Q: The target is the FDX-ACB domain of the Helicobacter pylori phenylalanine--tRNA ligase beta subunit.

Target sequence: SIYPSSVRDLTLIIDENTAFSGIKKALKDAQIPNLSEILPLDIFKESNNSIALSVRCVIHSLEKTLNDEEVNSAVQKALEILEKEFNARLK

Starting minibinder sequence: MVTVEVKKEGNILIFLVKLSTGQENEATVNLDTLEVKTRMLKPSDTDNPEDYDIAGDLLKEAIKEHSPLSDNLAEMVAEIIVGRIRVAYAKSQ

Co-folded model of the target and the binder:
């Protein structure tokens, strides 16, 4: 693609038994515009039942260069799904 | 051929990951904190993208065999290790 990607990193508090493949599937199924990929970057133990998980959201369009509002919109939609379906919260 | 060797020293798992291209990486996970560290030991001129899935599967199984981590945590740690190996290759170019 000739258009650049944008990245946004999030650190989430999430249940230690969460399947990352479930996160990937949920975000894919939601068909969030411009969200190309979600990558796990780091993990740390947070409490007995929770972890801190750092993820990278990769946002890209095949049609244009995205502005910050469009990138932030994609990230916010991803975060809403993670909060609703996986009980994640931003750290 | 992709291989993963594992040993455990106290609460640290230590992996030696050898890729089909000759790239070798050391990875560790601290089982108390879940902190992951990686270090490239030998670079390669190319990579083989198929290696990354194979390494991920082998790492997950090695983690499960040598620790009490759940299947999902083992998967997460393996994916992080592979991601860092991919980044290390890119940086070495």
């Amino acid at each position: 693609s000739i258009y650049p990607s944008s990245v946004r990193d999030l650190t989430l508090i999430i249940d230690e038994n969460t399947a990352f493949s479930g996160i990937k599937k949920a975000l894919k199924d939601a068909q969030i515009p411009n969200l190309s990929e979600i990558l796990p970057l780091d993990i740390f133990k947070e409490s007995n039942n929770s972890i801190a998980l750092s993820v990278r959201c990769v946002i890209h369009s095949l049609e244009k260069t995205l502005n910050d509002e469009e990138v932030n919109s994609a990230v916010q939609k991803a975060l809403e799904i993670l909060e609703k379906e996986f009980n994640a919260r931003l750290k | 051929m992709v291989t993963v060797e594992v040993k455990k020293e106290g609460n640290i798992l230590i992996f030696l990951v050898k890729l089909s291209t000759g790239q070798e990486n050391e990875a560790t996970v601290n089982l108390d904190t879940l902190e992951v560290k990686t270090r490239m030991l030998k670079p390669s001129d190319t990579d083989n993208p198929e290696d990354y899935d194979i390494a991920g599967d082998l790492l997950k199984e090695a983690i499960k065999e040598h620790s009490p981590l759940s299947d999902n945590l083992a998967e997460m740690v393996a994916e992080i290790i592979v991601g860092r190996i991919r980044v290390a290759y890119a940086k070495s170019q």

A: Every structure and binding outcome here comes from a computed prediction of the interface, not from a measurement.

Q: Can I make the binder substitution p.Ala90Glu without expecting to lose binding?

A: Yes, predicted binding holds steady. Neither alanine nor glutamate at this position in the binder's second helix makes a lasting contact with the target. The starting design remains the parent sequence, the best so far and the basis for the next comparison.

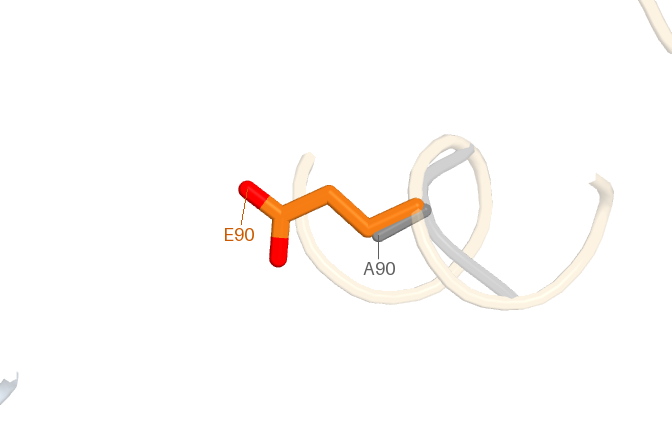
Close-up of p.Ala90Glu, with the old binder laid onto the new pose, the old side chain gray and the new one orange; target residues, blue in close-ups, are too distant to appear. Each close-up shows one of several predicted models, with close polar atoms joined by dashes; the text follows the consensus of the predictions, so the two can differ.

Q: Before I order p.Asn72Leu, is it expected to hurt binding?

A: No, it is essentially neutral in the prediction. Binder Asn72 hydrogen-bonds to the backbone of target Asn17 and rests against Asn17, Thr18 and Ala19. Leucine keeps only the packing with Asn17 and Ala19, so the hydrogen bond seems dispensable. The parent sequence is unchanged.

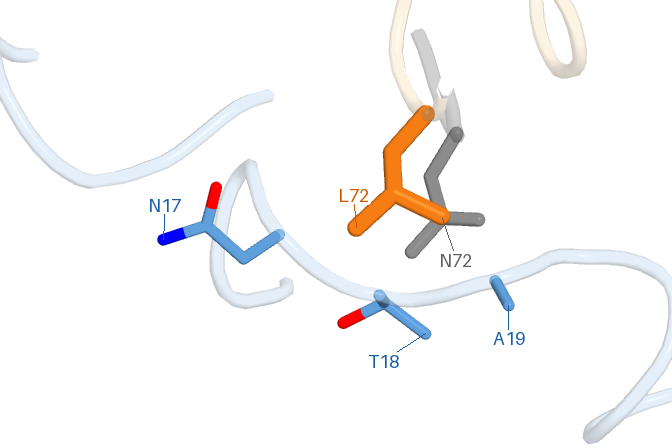
The p.Asn72Leu substitution beside target Asn17, Thr18 and Ala19.

Q: Rate p.Met76Arg as positive, negative or null for predicted affinity.

A: Strongly negative, most likely. Met76, on the binder's second helix, sits against a hydrophobic patch of target Phe20, Ile43, Ile51 and Leu53. The arginine design cannot be placed reliably on the target, so its contacts are unknown, but burying a charge there would presumably be costly. Met76 stays.

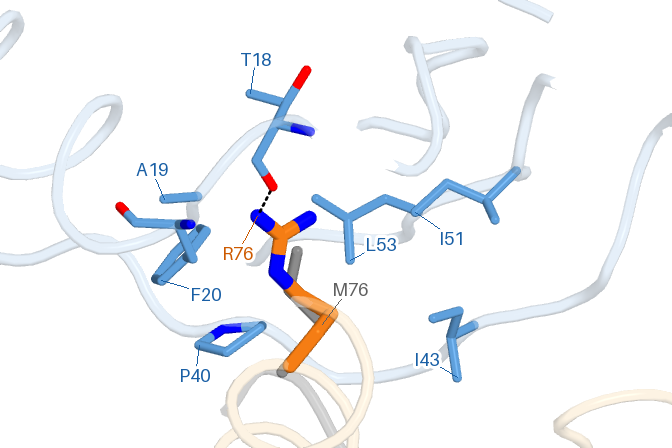
The p.Met76Arg substitution among target residues including Phe20, Ile43, Ile51 and Leu53.

Q: How would modelled binding shift if the binder took on p.Asn72Asp?

A: It is predicted to weaken, so Asn72 stays. Aspartate still touches target Asn17 but gives up the backbone hydrogen bond and the packing with Thr18 and Ala19. Since leucine loses that bond harmlessly, the added charge or the reduced packing is the likelier cause.

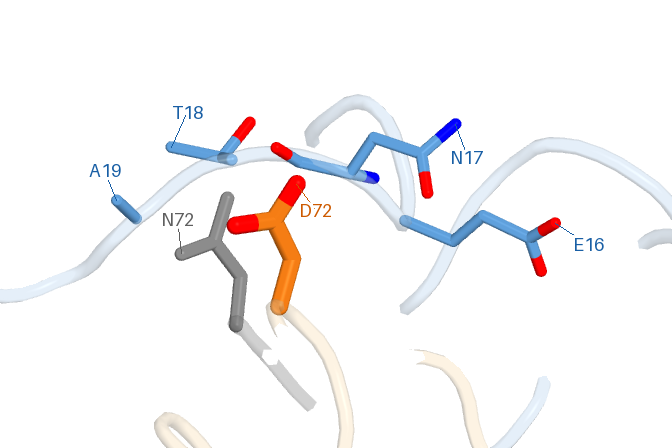
The p.Asn72Asp substitution with target Glu16, Asn17, Thr18 and Ala19.

Q: Does p.Arg84Glu make the binder stick better in the model?

A: No, it makes predicted binding worse and is set aside. Arg84, on the binder's second helix, forms a salt bridge with target Asp42, whereas glutamate only grazes target Leu41. The charge reversal probably turns attraction into repulsion.

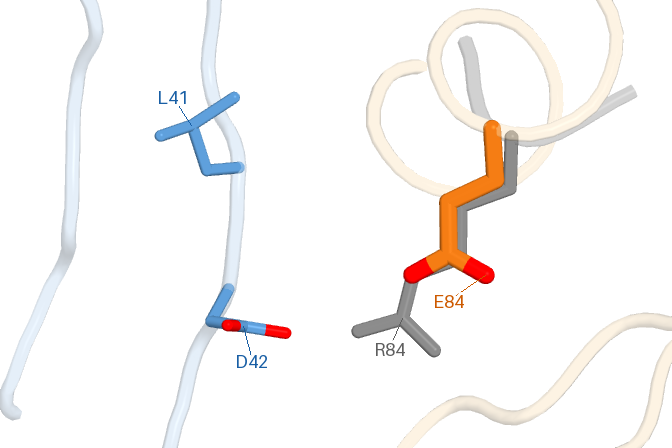
The p.Arg84Glu substitution beside target Leu41 and Asp42.

Q: Is the p.Glu75Phe design predicted to bind more strongly?

A: No, it is predicted to bind more weakly. Binder Glu75 lightly brushes target Ala19, Phe20 and Ser21, and phenylalanine finds no stable contact. Such faint contacts explain little, though this edge of the interface may suit a polar side chain better than a bulky ring. Glu75 stays.

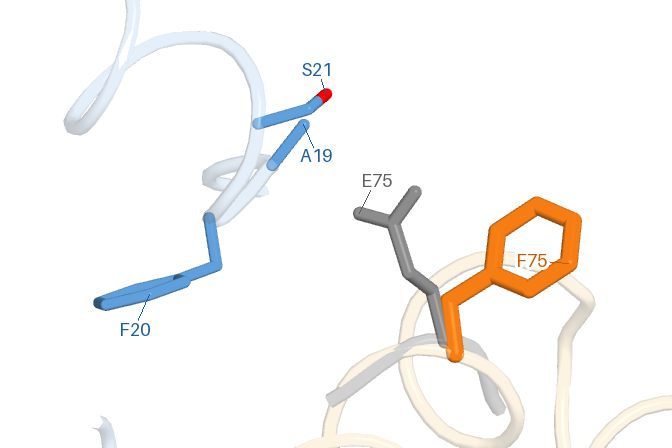
The p.Glu75Phe substitution near target Ala19, Phe20 and Ser21.

Q: Can I order p.Glu75Gln without expecting a loss?

A: Yes, computed binding stays about level. Glutamine also loses the light touch on target Ala19, Phe20 and Ser21, suggesting that neither those contacts nor the negative charge is essential here. The parent sequence keeps glutamate.

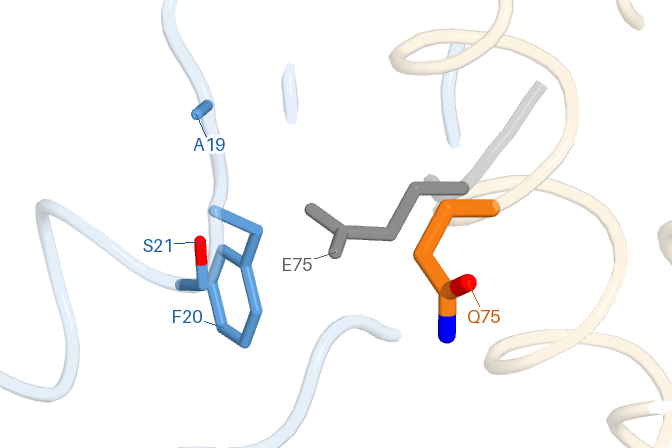
The p.Glu75Gln substitution near target Ala19, Phe20 and Ser21.

Q: Before p.Leu73Phe goes on the order sheet, does it hurt predicted binding?

A: Yes, modelled binding suffers. Binder Leu73 leans on target Ile51. Phenylalanine keeps that contact and reaches target Glu16, but the backbone hydrogen bond between binder Thr33 and target Lys45 disappears. The larger ring may nudge the binder out of position. Leu73 stays.

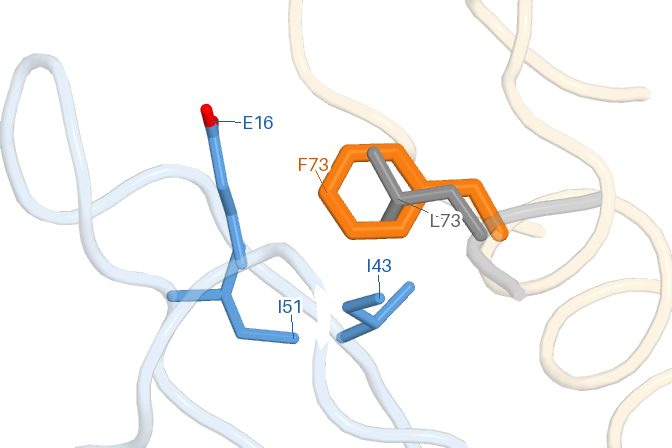
The p.Leu73Phe substitution with target Glu16, Ile43 and Ile51.

Q: Is p.Glu79Gln positive, negative or null for computed affinity?

A: Positive, most likely, and this design becomes the parent sequence. Binder Glu79 forms a salt bridge with target Lys24, while glutamine lies against target Phe20 instead. Binder Val87 also gains contact with target Leu41. The benefit may come from the helix settling differently, more than from removing the charge itself.

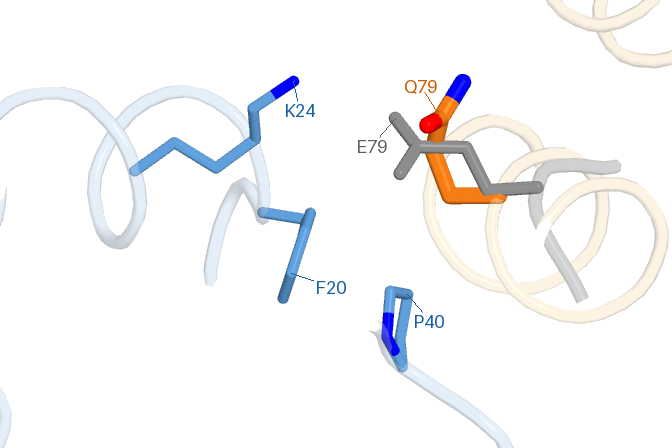
The p.Glu79Gln substitution with target Phe20, Lys24 and Pro40.

Q: What happens to predicted binding with p.Ile80Tyr?

A: It is expected to weaken sharply. Binder Ile80 fits against the target strand from Pro40 to Ile43 and touches Leu53. With tyrosine, no trustworthy arrangement of the complex emerges, plausibly because the ring is too large for this central spot. The substitution is dropped.

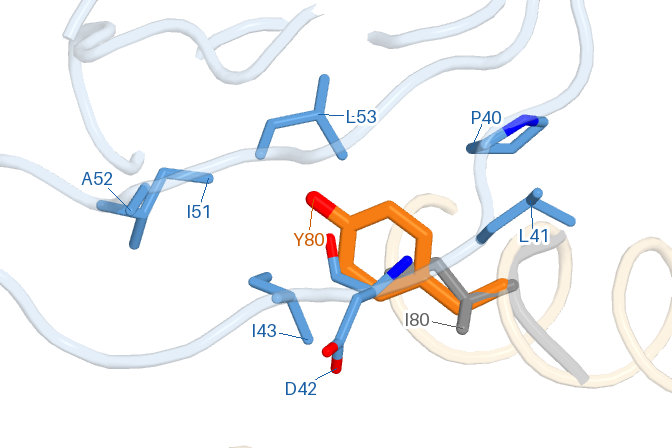
The p.Ile80Tyr design laid onto the earlier pose, with target residues including Pro40 to Ile43 and Leu53.

Q: Does p.Arg86Lys help the binder stick in the prediction?

A: Yes, it improves modelled binding and joins Gln79 in the parent sequence. Binder Arg86 makes a salt bridge with target Glu37 and rests on Leu39. Lysine keeps just the salt bridge. Its shorter side chain may present the charge more comfortably, but the contacts alone do not explain the gain.

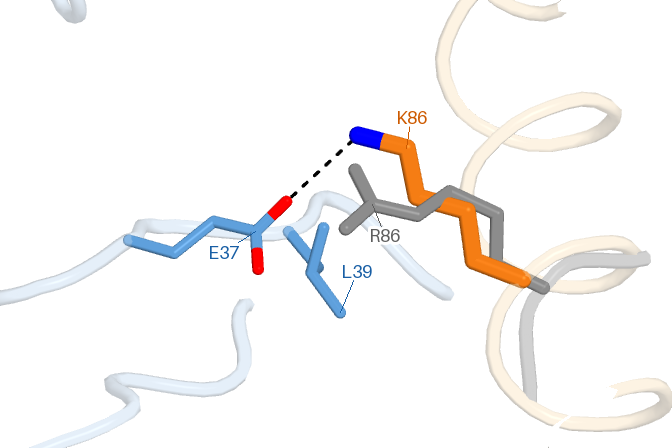
The p.Arg86Lys substitution beside target Glu37 and Leu39.

Q: Is p.Arg84Ala predicted to give stronger binding?

A: No, predicted binding is far weaker. In the current parent sequence, Arg84 both pairs with target Asp42 and hydrogen-bonds to the backbone of Leu41. Alanine, short and uncharged, does neither. Other contacts go too, including binder Gln79 with target Phe20, so the arginine may steady the whole helix. It stays.

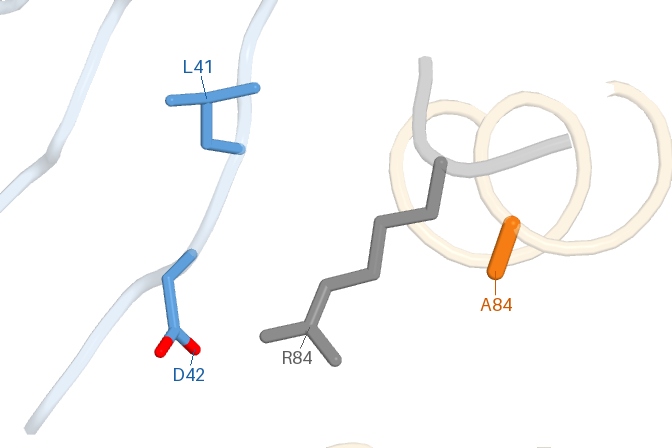
The p.Arg84Ala substitution beside target Leu41 and Asp42.

Q: Can I put p.Arg84Glu into this parent sequence without expecting to lose binding?

A: No, computed binding drops steeply, and the design is set aside. Its placement on the target is too uncertain to read contacts from. Chemically, a glutamate side chain can neither pair with target Asp42 nor replace arginine's hydrogen bond to the Leu41 backbone.

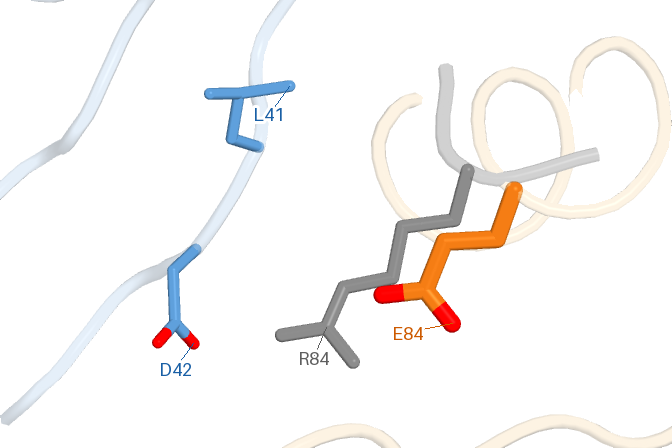
The p.Arg84Glu substitution with target Leu41 and Asp42.

Q: Before I order p.Lys86Met, is it predicted to do harm?

A: Yes, modelled binding suffers badly. Methionine touches target Leu39 but cannot form lysine's salt bridge with Glu37. Arginine and lysine both make that bridge, so positive charge appears to matter much more here than hydrophobic contact. The binder keeps Lys86.

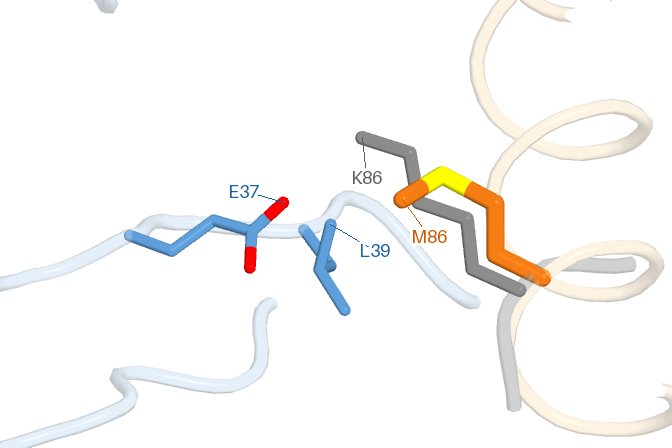
The p.Lys86Met substitution beside target Glu37 and Leu39.

Q: Rate p.Arg84Gly for predicted affinity: positive, negative or null?

A: Strongly negative, most likely. Glycine has no side chain to reach target Asp42 or the Leu41 backbone, and it may also loosen the binder's helix. Since helix-friendly alanine also fares far worse than arginine, the missing contacts are the simpler explanation. Arg84 stays.

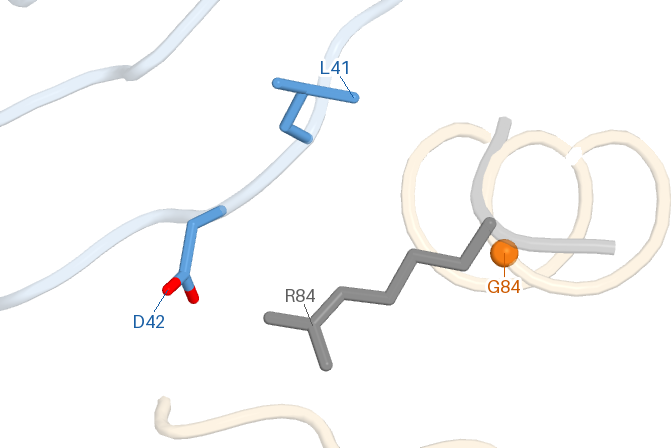
The p.Arg84Gly substitution beside target Leu41 and Asp42.

Q: How would computed binding shift with p.Ile80Thr?

A: It is predicted to strengthen, and Thr80 enters the parent sequence. Threonine covers the same target stretch as isoleucine, Pro40 to Ile43. Elsewhere, binder Val36 meets target Ile43, binder Glu75 meets target Phe20, and binder Thr33 replaces Asp32 in hydrogen-bonding to target Lys45. A smaller branched side chain may let the surfaces settle together, which would fit tyrosine's poor result.

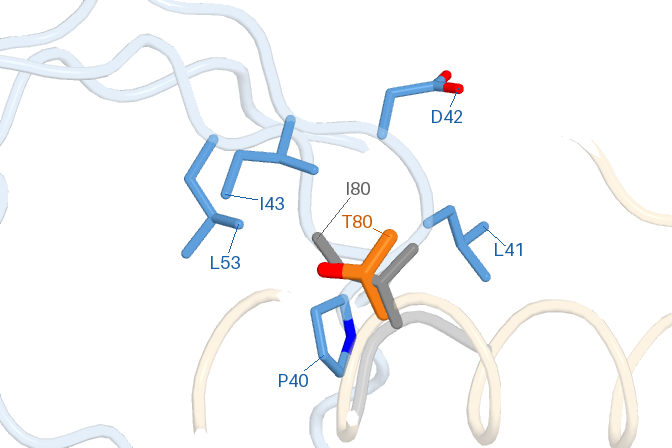
The p.Ile80Thr substitution with target Pro40 to Ile43 and Leu53.

Q: Does p.Gln79Glu make this binder stick better in the model?

A: No, predicted binding stays roughly where it was, and Gln79 is retained. The restored glutamate lies against target Phe20 just as glutamine does, without its earlier salt bridge to Lys24. Glutamine's advantage therefore seems to depend on the surrounding sequence.

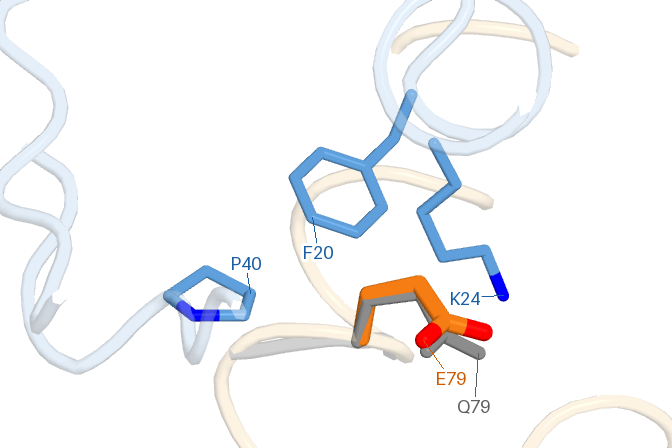
The p.Gln79Glu substitution with target Phe20, Lys24 and Pro40.

Q: Is the p.Asn72Tyr design predicted to bind more strongly?

A: No, it appears comparable. Tyrosine loses the hydrogen bond to the target Asn17 backbone but still covers Asn17, Thr18 and Ala19. As with leucine, an uncharged side chain lying along this loop seems sufficient. The parent sequence keeps Asn72.

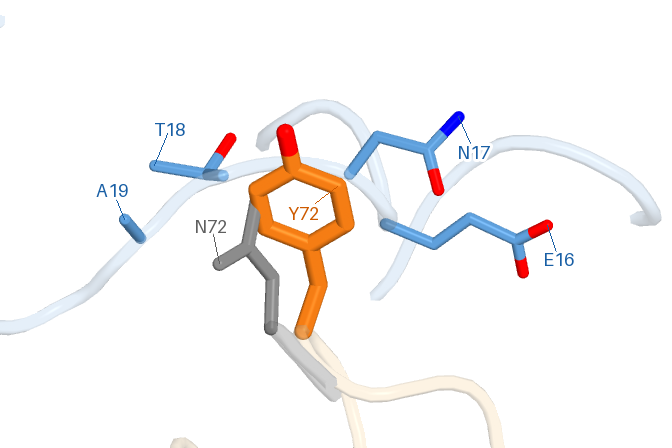
The p.Asn72Tyr substitution with target Glu16, Asn17, Thr18 and Ala19.

Q: Can I order p.Glu35Gln without expecting weaker binding?

A: Yes, binding is predicted to hold steady. Glu35, on the binder's fourth strand, rests against target Phe44, while glutamine only skims target Ile43. That side-chain contact apparently contributes little, and the parent sequence is unchanged.

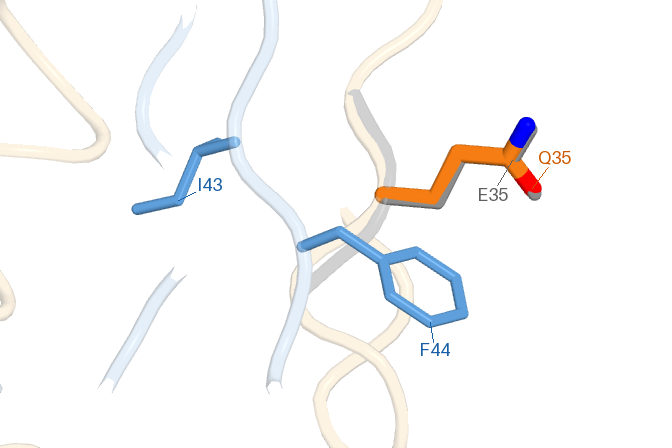
The p.Glu35Gln substitution near target Ile43 and Phe44.

Q: Which design comes out best overall?

A: The one carrying p.Glu79Gln, p.Ile80Thr and p.Arg86Lys. It is predicted to bind far better than the start, and its interface is modelled with confidence.

Final sequence: MVTVEVKKEGNILIFLVKLSTGQENEATVNLDTLEVKTRMLKPSDTDNPEDYDIAGDLLKEAIKEHSPLSDNLAEMVAQTIVGRIKVAYAKSQ

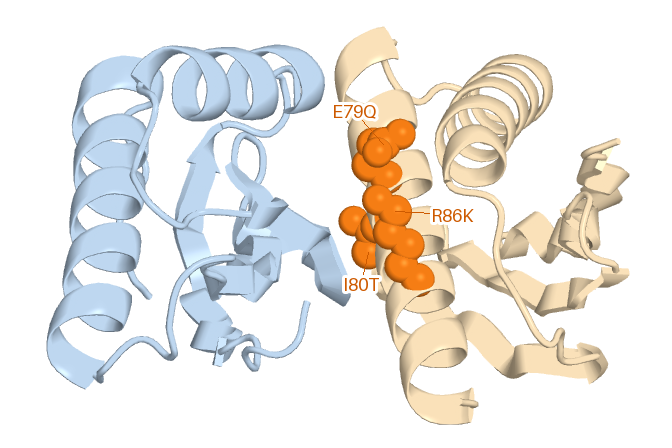
The whole final complex, with the target pale blue, the binder pale orange and the side chains that differ from the start as orange spheres.

Q: What does this target want from a binder?

A: The predictions favor a helix with a hydrophobic anchor and well-placed positive charges. Binder Met76 covers target Phe20, Ile43, Ile51 and Leu53. One turn along, position 80 needs a compact side chain against target Pro40 to Ile43, with threonine the best of those tried. Binder Arg84 holds target Asp42 and the Leu41 backbone, and a positive residue at 86, preferably lysine, pairs with target Glu37. Beside the helix, binder residues 33 to 36 run along target Ile43 to Lys45.

The edges are more forgiving. Binder position 72 accepts asparagine, leucine or tyrosine, and positions 35 and 75 accept glutamate or glutamine. Position 79 does well with either when it lies against target Phe20.

The predictions disfavor arginine at binder position 76, aspartate at 72, the aromatic rings tried at 73, 75 and especially 80, and loss of the positive charge at 84 or 86.